How does a nanobody grip a surface that is part oily and part polar? This site mixes methionines and aromatic rings with serines, threonines and charged groups, mostly on beta strands. It belongs to the UPAR/Ly6 domain of mouse phospholipase A2 inhibitor and Ly6/PLAUR domain-containing protein.

Target sequence: LTCEVCKGSGHTCSGKMKTCEDGKDACVVLVSESSTKGRKSVNTFKACMKYKDCYSGFVSTTMTPSDYMVSNAHCCQSDGCNSGSVPPPLN

Starting nanobody: QWQLVESGGGLVQAGGSLRLSCTASGFTGILLAAGWYRQTAGNEREWVAFIFIDDNTNYADSVKGRFTISRDNAKNTVYLQMNSLKPEDTAVYYCAAVLLKTGRPSWGQGTPVTVSS

The predicted pose of the binder on its target:
Amino acid sequence: LTCEVCKGSGHTCSGKMKTCEDGKDACVVLVSESSTKGRKSVNTFKACMKYKDCYSGFVSTTMTPSDYMVSNAHCCQSDGCNSGSVPPPLN
Amino acid sequence: QWQLVESGGGLVQAGGSLRLSCTASGFTGILLAAGWYRQTAGNEREWVAFIFIDDNTNYADSVKGRFTISRDNAKNTVYLQMNSLKPEDTAVYYCAAVLLKTGRPSWGQGTPVTVSS
């Protein structure tokens, strides 16, 4: 299985296609919007991972009342399937 | 099944340093966030520091400038470097991690830290 691997600011990122290590049978693309110290940022992450540990959908996490992260993720199991992006978690 | 395993706690003199580690043993997924909390007897668990997957961090005012949170994704490990320790930093320190799959924090068992005057 090959997946795009990258980390970047914004709603997508581009990186090299990488052959996944043994046991990693899925690709993921994740767009996260965080607020930290009142500053918002949007980042995209793409990687190989185990399908059983992957989740497709929206996830929210609050660490303090003013520091939070909301993410949207898509898991897939074909070569290069994570090359696109997902909608941002918040509008 | 995976676990969060804290280490690095112990007894240290005021002004000293400790480095806490939290390893997600058996975990191969994605951590959206990780953090450290602490608790003294009879009190609620107090937030100390966190780090998001985008490497943004924040600290409680009581530890700013003295504590530094970091992570090593290759080792699935989160660290808390504690410098200039004070007796009031004495507590049980808990690691928390938020997984992509669950979106909810998972907690370690805690590691006690005692700072003597």

All structures and outcomes here are a model's predictions, plausible but untested by experiment. Residues are numbered sequentially along each chain, not by an antibody scheme. Each mutant is made from the incumbent, the best binder so far.

## Mutant 1

The binder's Ile53, in CDR2, rests on target Phe45 and Met69. Its Lys101, in CDR3, touches target Asp53 and hydrogen-bonds to the Lys52 backbone. Which way does binding move with Ile53Leu and Lys101Ala?

Result: Predicted binding stays about flat, and the starting design remains the incumbent. Leu53 turns to target Leu30, while Ala101 makes a backbone hydrogen bond with target Asp53. Both mutations may be neutral, or their effects may cancel.

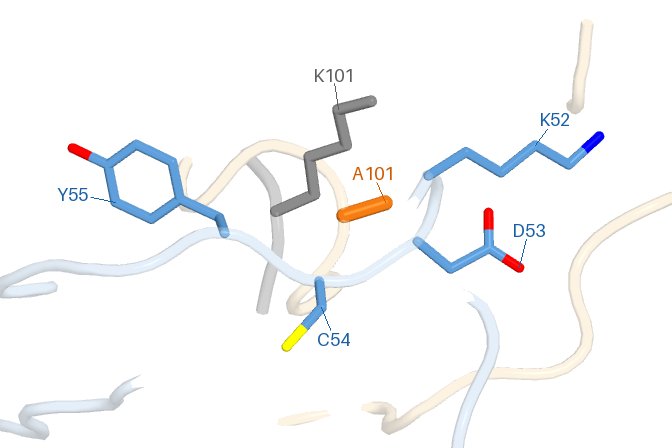
Lys101Ala, with the old side chain gray, the new one orange, and target Lys52, Asp53 and Tyr55 blue. These views use one predicted model apiece and draw its polar contacts as dashes; the discussion ignores those that don't recur across predictions.

## Mutant 2

Ile30 in CDR1 touches target Met49, and Leu100 in CDR3 touches target Ala73. Do Ile30Phe and Leu100Met reduce affinity?

Result: No, predicted affinity rises slightly, and both are kept. Phe30 spreads over target Val28, Leu30 and Phe45, while Met100 reaches target Met49 and Cys54. Fuller coverage of this hydrophobic patch may outweigh the hydrogen bonds that binder Asp54 loses.

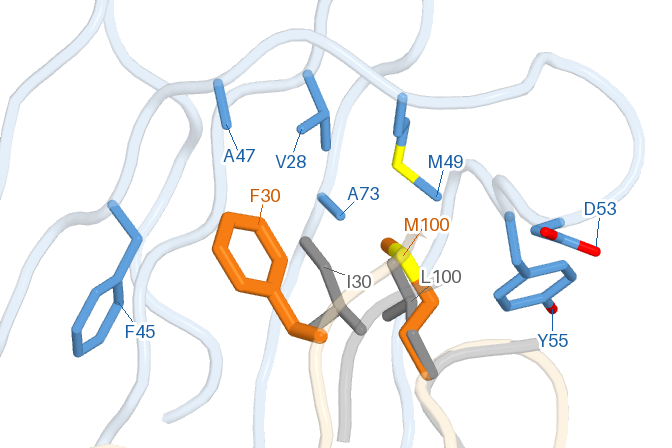
Ile30Phe and Leu100Met with target Val28, Phe45, Met49 and Ala73.

## Mutant 3

Ala33 in CDR1 sits against target Met63, and Val98 in CDR3 against target Thr61. Are Ala33Arg and Val98Ile likely to harm binding?

Result: Yes, the model finds them harmful, and neither is kept. Arg33 forms a salt bridge with target Asp67, and Ile98 extends to target Met63 and Met69. However, the binder shifts and its Thr28 leaves target Lys50, which may cost more than the new contacts repay.

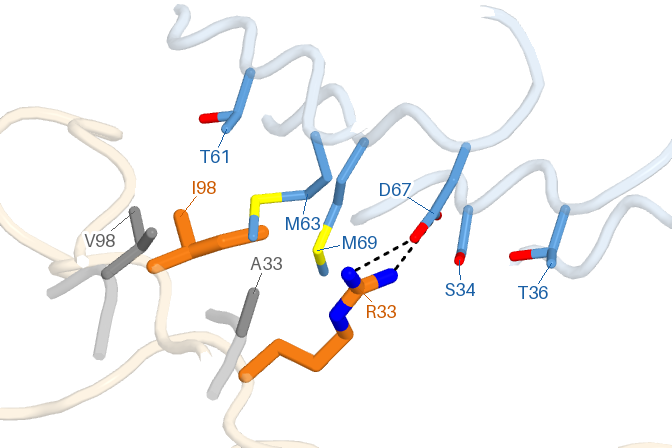
Ala33Arg and Val98Ile with target Thr61, Met63, Asp67 and Met69.

## Mutant 4

In CDR2, Phe50 covers target Thr36, Met63, Thr64 and Asp67, and Asn56 touches the same Thr36. Is the combination of Phe50Leu and Asn56Gln enhancing, neutral or detrimental?

Result: It is predicted to be detrimental, so the incumbent stays. Gln56 gains hydrogen bonds to target Ser34 and Arg39, but Leu50 loses both threonines. A leucine may be too small to replace the broad ring.

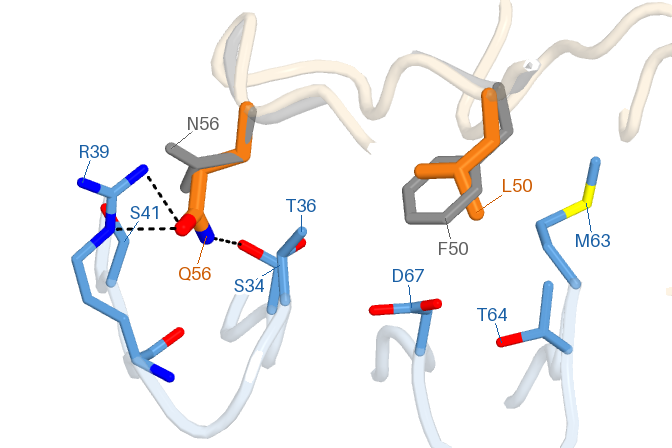
Phe50Leu and Asn56Gln with target Ser34, Thr36, Arg39 and Met63.

## Mutant 5

Thr28 in CDR1 hydrogen-bonds to target Asp53 and the Lys50 backbone, while binder Ile53 lies on target Phe45 and Met69. Which binds more strongly, the incumbent or a mutant with Thr28Ser and Ile53Leu?

Result: The mutant is predicted to be far stronger and becomes the incumbent. Ser28 keeps the hydrogen bonds, and both it and binder Phe30 now touch target Met49. Leu53 has the same partners as isoleucine, though its different branching may fit them better. The contacts alone hardly explain so large a gain.

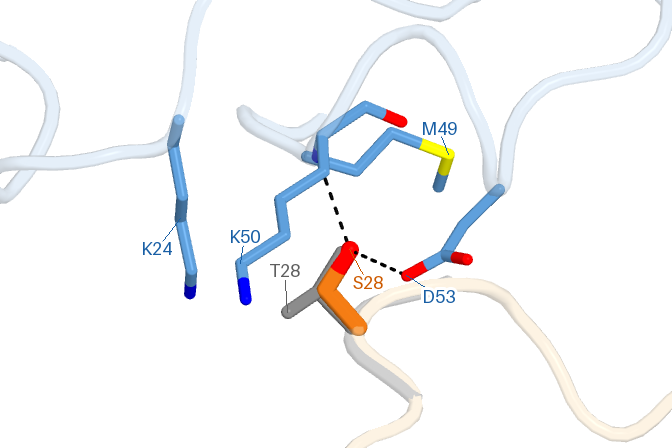
Thr28Ser with target Met49, Lys50 and Asp53.

## Mutant 6

Binder Ala33 offers target Met63 only a methyl group. What would you expect from Ala33Tyr?

Result: Expect stronger binding, probably, and Tyr33 is carried forward. It still meets target Met63, and binder Leu32 gains target Met69 and Ser71. Aromatic rings pair well with methionine, so a broader contact is a plausible reason.

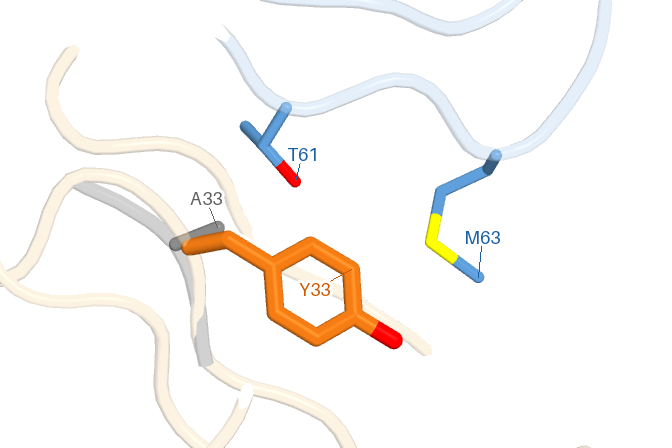
Ala33Tyr with target Thr61 and Met63.

## Mutant 7

Binder Val98 leans on target Thr61. Which way does binding move with Val98Ile alone?

Result: Predicted binding moves downward, so valine stays. Ile98 finds no new partner, and binder Leu32 loses target Met69 and Ser71. The extra bulk may disturb neighbouring packing, and could also have contributed to the loss in mutant 3.

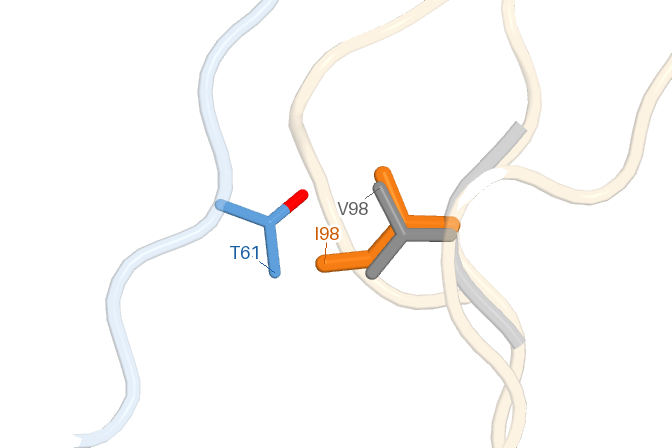
Val98Ile beside target Thr61.

## Mutant 8

Phe27 in CDR1 lies against target Asp53, and binder Lys101 now rests on target Tyr55. Do Phe27Arg and Lys101Met reduce affinity?

Result: Yes, computed affinity falls sharply, and both are dropped. Met101 touches target Asp53 and Tyr55, but Arg27 only grazes that aspartate despite its opposite charge. Binder Ser28 also loses target Lys50, suggesting a loosened CDR1, although either mutation could be responsible.

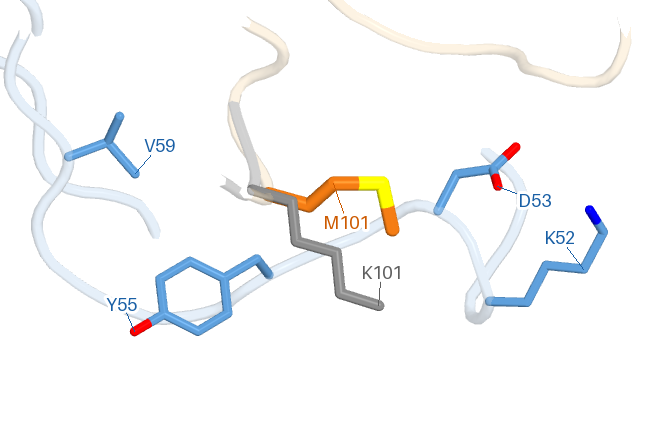
Lys101Met with target Asp53, Tyr55 and Val59.

## Mutant 9

Binder Ser28 hydrogen-bonds to target Asp53 and the Lys50 backbone. Is the reversal Ser28Thr likely to be harmful?

Result: No, it is predicted to be about neutral, and Ser28 stays. Threonine makes the same hydrogen bonds and also touches target Lys24. Either hydroxyl side chain seems to serve, which points to Ile53Leu as the main source of the gain in mutant 5.

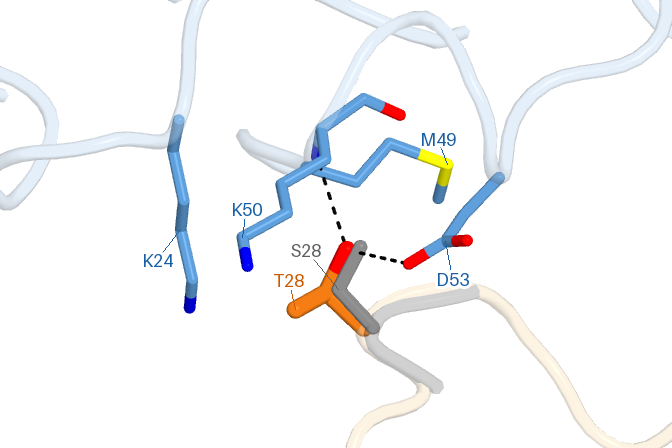
Ser28Thr with target Lys24, Lys50 and Asp53.

## Mutant 10

Binder Lys101 lies against target Tyr55. Is Lys101Ala, on its own, enhancing, neutral or detrimental?

Result: It is strongly detrimental in the model, so lysine stays. Ala101 makes a backbone hydrogen bond with target Asp53, but binder Phe30 loses target Val28, Leu30 and Ala47. The long lysine may help keep both loops seated. In mutant 1, its removal may have masked a benefit from Leu53.

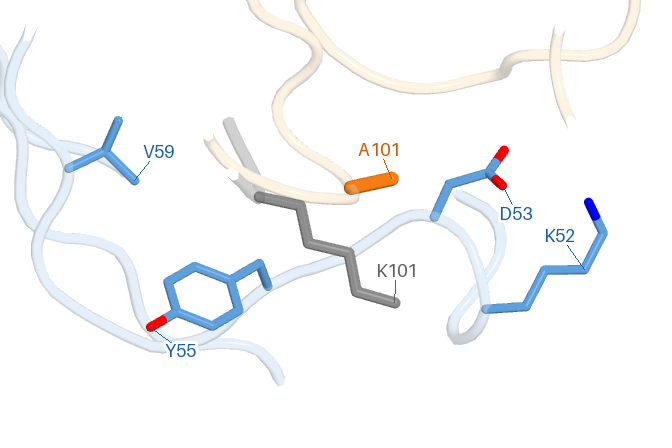
Lys101Ala with target Lys52, Asp53 and Tyr55.

## Mutant 11

Binder Ser28 holds target Lys50 and Asp53. Asp54 in CDR2 hydrogen-bonds to target Ser34 and touches Asn43 and Met69. Which binds more strongly, the incumbent or a mutant with Ser28Tyr and Asp54Val?

Result: The incumbent is predicted to be far stronger and is retained. The model cannot place the mutant reliably, so its contacts are unknown. Tyrosine may be too large for the serine's niche, and valine cannot replace the aspartate's hydrogen bond.

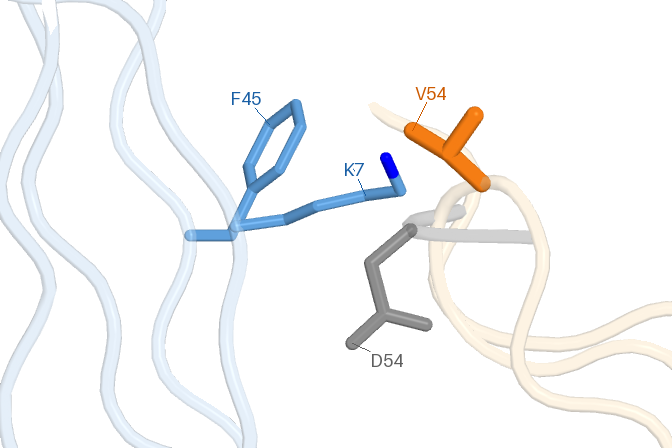
Asp54Val near target Lys7 and Phe45, with the old binder laid onto the new pose.

## Mutant 12

Binder Tyr33 covers target Met63, while binder Asp54 bonds to target Ser34. What would you expect from Tyr33Arg with Asp54Gly?

Result: Expect much weaker binding, so neither is kept. Arg33 reaches target Ser34 and forms a salt bridge with target Asp67, while Gly54 makes little contact. As in mutant 3, the binder shifts and its residue 28 leaves target Lys50. Removing the aspartate may make that slide easier.

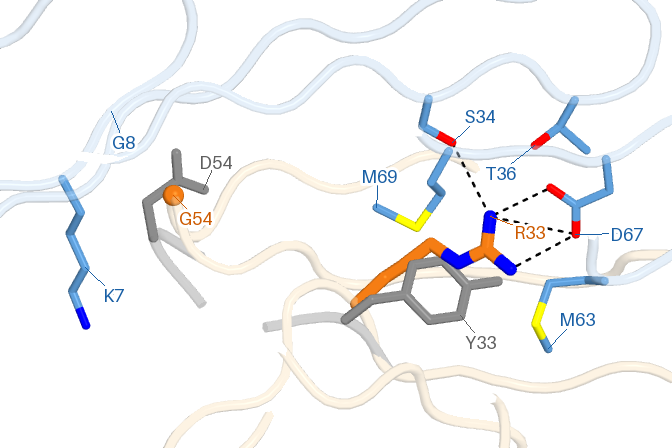
Tyr33Arg and Asp54Gly near target Ser34, Met63 and Asp67, with the old binder overlaid on the new pose.

## Mutant 13

Gly29 in CDR1 just brushes target Met49 and Asp53, as Gly103 in CDR3 does target Val59 and Ser60. Which way does binding move with Gly29Arg and Gly103Tyr?

Result: Predicted binding drops steeply, and both glycines stay. No trustworthy arrangement of the complex emerges. Either glycine may permit a backbone shape or close approach that a large side chain prevents.

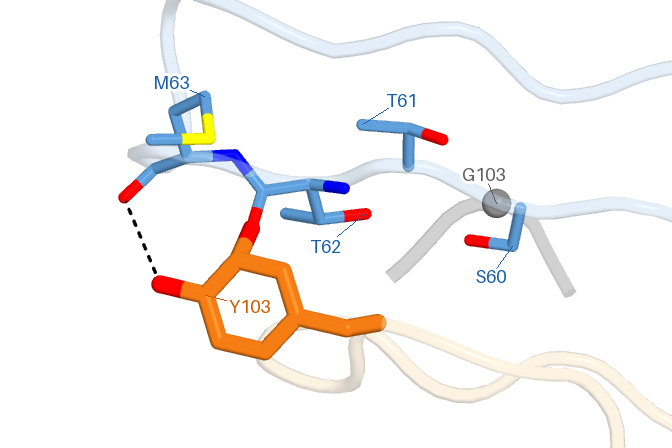
Gly103Tyr near target Ser60 and Thr61, with the old binder laid onto the new pose.

## Mutant 14

Binder Gly29 skims target Met49 and Asp53, and binder Lys101 meets target Tyr55. Do Gly29Lys and Lys101Val reduce affinity?

Result: Yes, predicted affinity decreases greatly, and the incumbent stands. The mutant's placement is too uncertain to interpret. Shortening Lys101 is already costly in mutant 10, so the blame cannot be pinned on position 29.

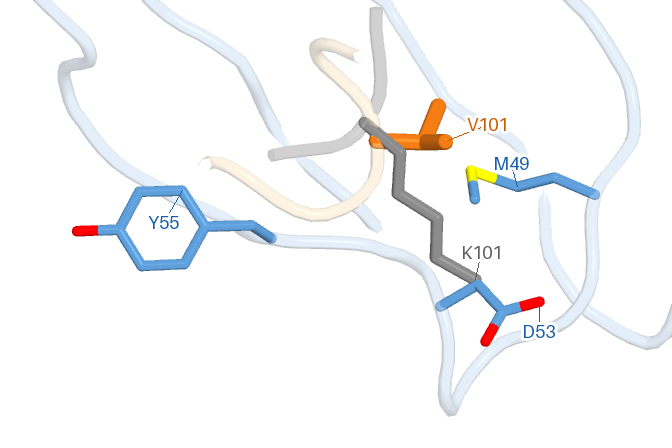
Lys101Val near target Asp53 and Tyr55, with the old binder overlaid on the new pose.

## Mutant 15

In CDR2, Phe52 lies across target Asp67, Tyr68 and Met69, and Leu53 meets target Phe45 and Met69. Are Phe52Asp and Leu53Phe likely to be harmful?

Result: Yes, they are predicted to be very harmful and are discarded. The model finds no convincing way to seat this mutant. Aspartate would replace a ring with negative charge near target Asp67, and phenylalanine may overfill the leucine's space.

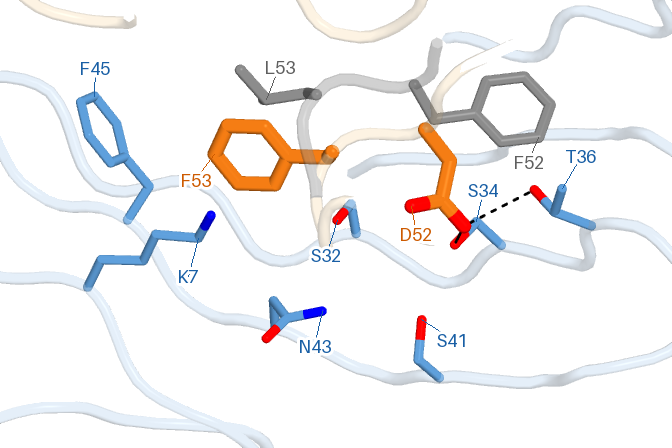
Phe52Asp and Leu53Phe with target Ser34, Asn43 and Phe45.

## Mutant 16

Binder Tyr33 rests on target Met63, while Thr102 in CDR3 scarcely reaches target Val59. Is Tyr33Arg with Thr102Gly enhancing, neutral or detrimental?

Result: It is predicted to be enhancing, and both mutations are kept. Arg33 stays on target Met63 and hydrogen-bonds to target Thr61, without the Asp67 salt bridge of mutants 3 and 12. Binder Leu53 gains target Leu30, and binder Met100 gains target Tyr55. Gly102 makes little contact but may let CDR3 accommodate the arginine; neither mutation is tested alone.

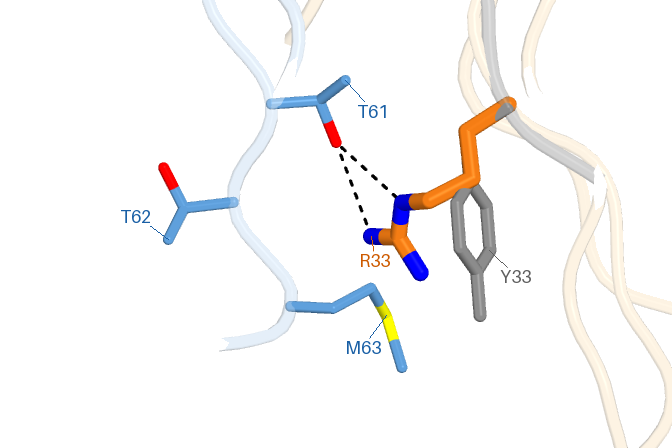
Tyr33Arg with target Thr61, Thr62 and Met63.

## What does this target want?

The best design is mutant 16, predicted to bind far better than the start. It carries Thr28Ser, Ile30Phe, Ala33Arg, Ile53Leu, Leu100Met and Thr102Gly.

Final sequence: QWQLVESGGGLVQAGGSLRLSCTASGFSGFLLRAGWYRQTAGNEREWVAFIFLDDNTNYADSVKGRFTISRDNAKNTVYLQMNSLKPEDTAVYYCAAVLMKGGRPSWGQGTPVTVSS

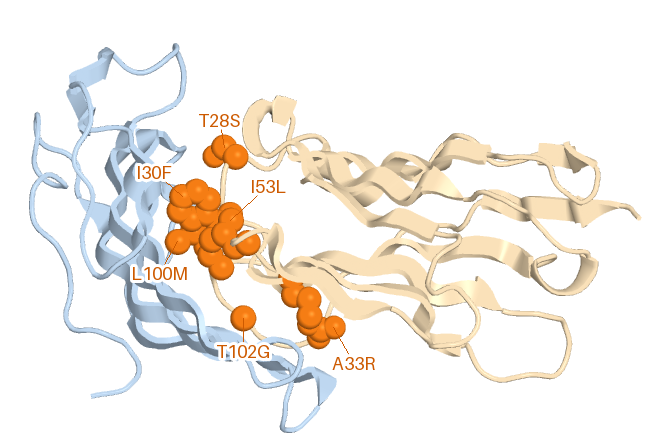
The final complex, with the target pale blue, the binder pale orange and side chains that differ from the start as orange spheres.

The predictions favor hydrophobic coverage of the target's Leu30, Phe45, Met49 and Met69, supplied by binder Phe30, Leu32, Leu53 and Met100, with rings retained at 50 and 52. Binder position 33 suits a large side chain over target Met63: tyrosine, or arginine when it reaches target Thr61, as it does alongside Gly102.

Around this core, the favored binders keep serine or threonine at 28 for target Lys50 and Asp53, aspartate at 54 for target Ser34, and lysine at 101 against target Tyr55.

The predictions argue against trimming binder Lys101 or enlarging Val98. Less certainly, because the mutations come in pairs, they disfavor bulk at 28, 29 and 103, and charge in place of Phe27 or Phe52. A new salt bridge appears to be a poor trade when the binder shifts away from its existing contacts.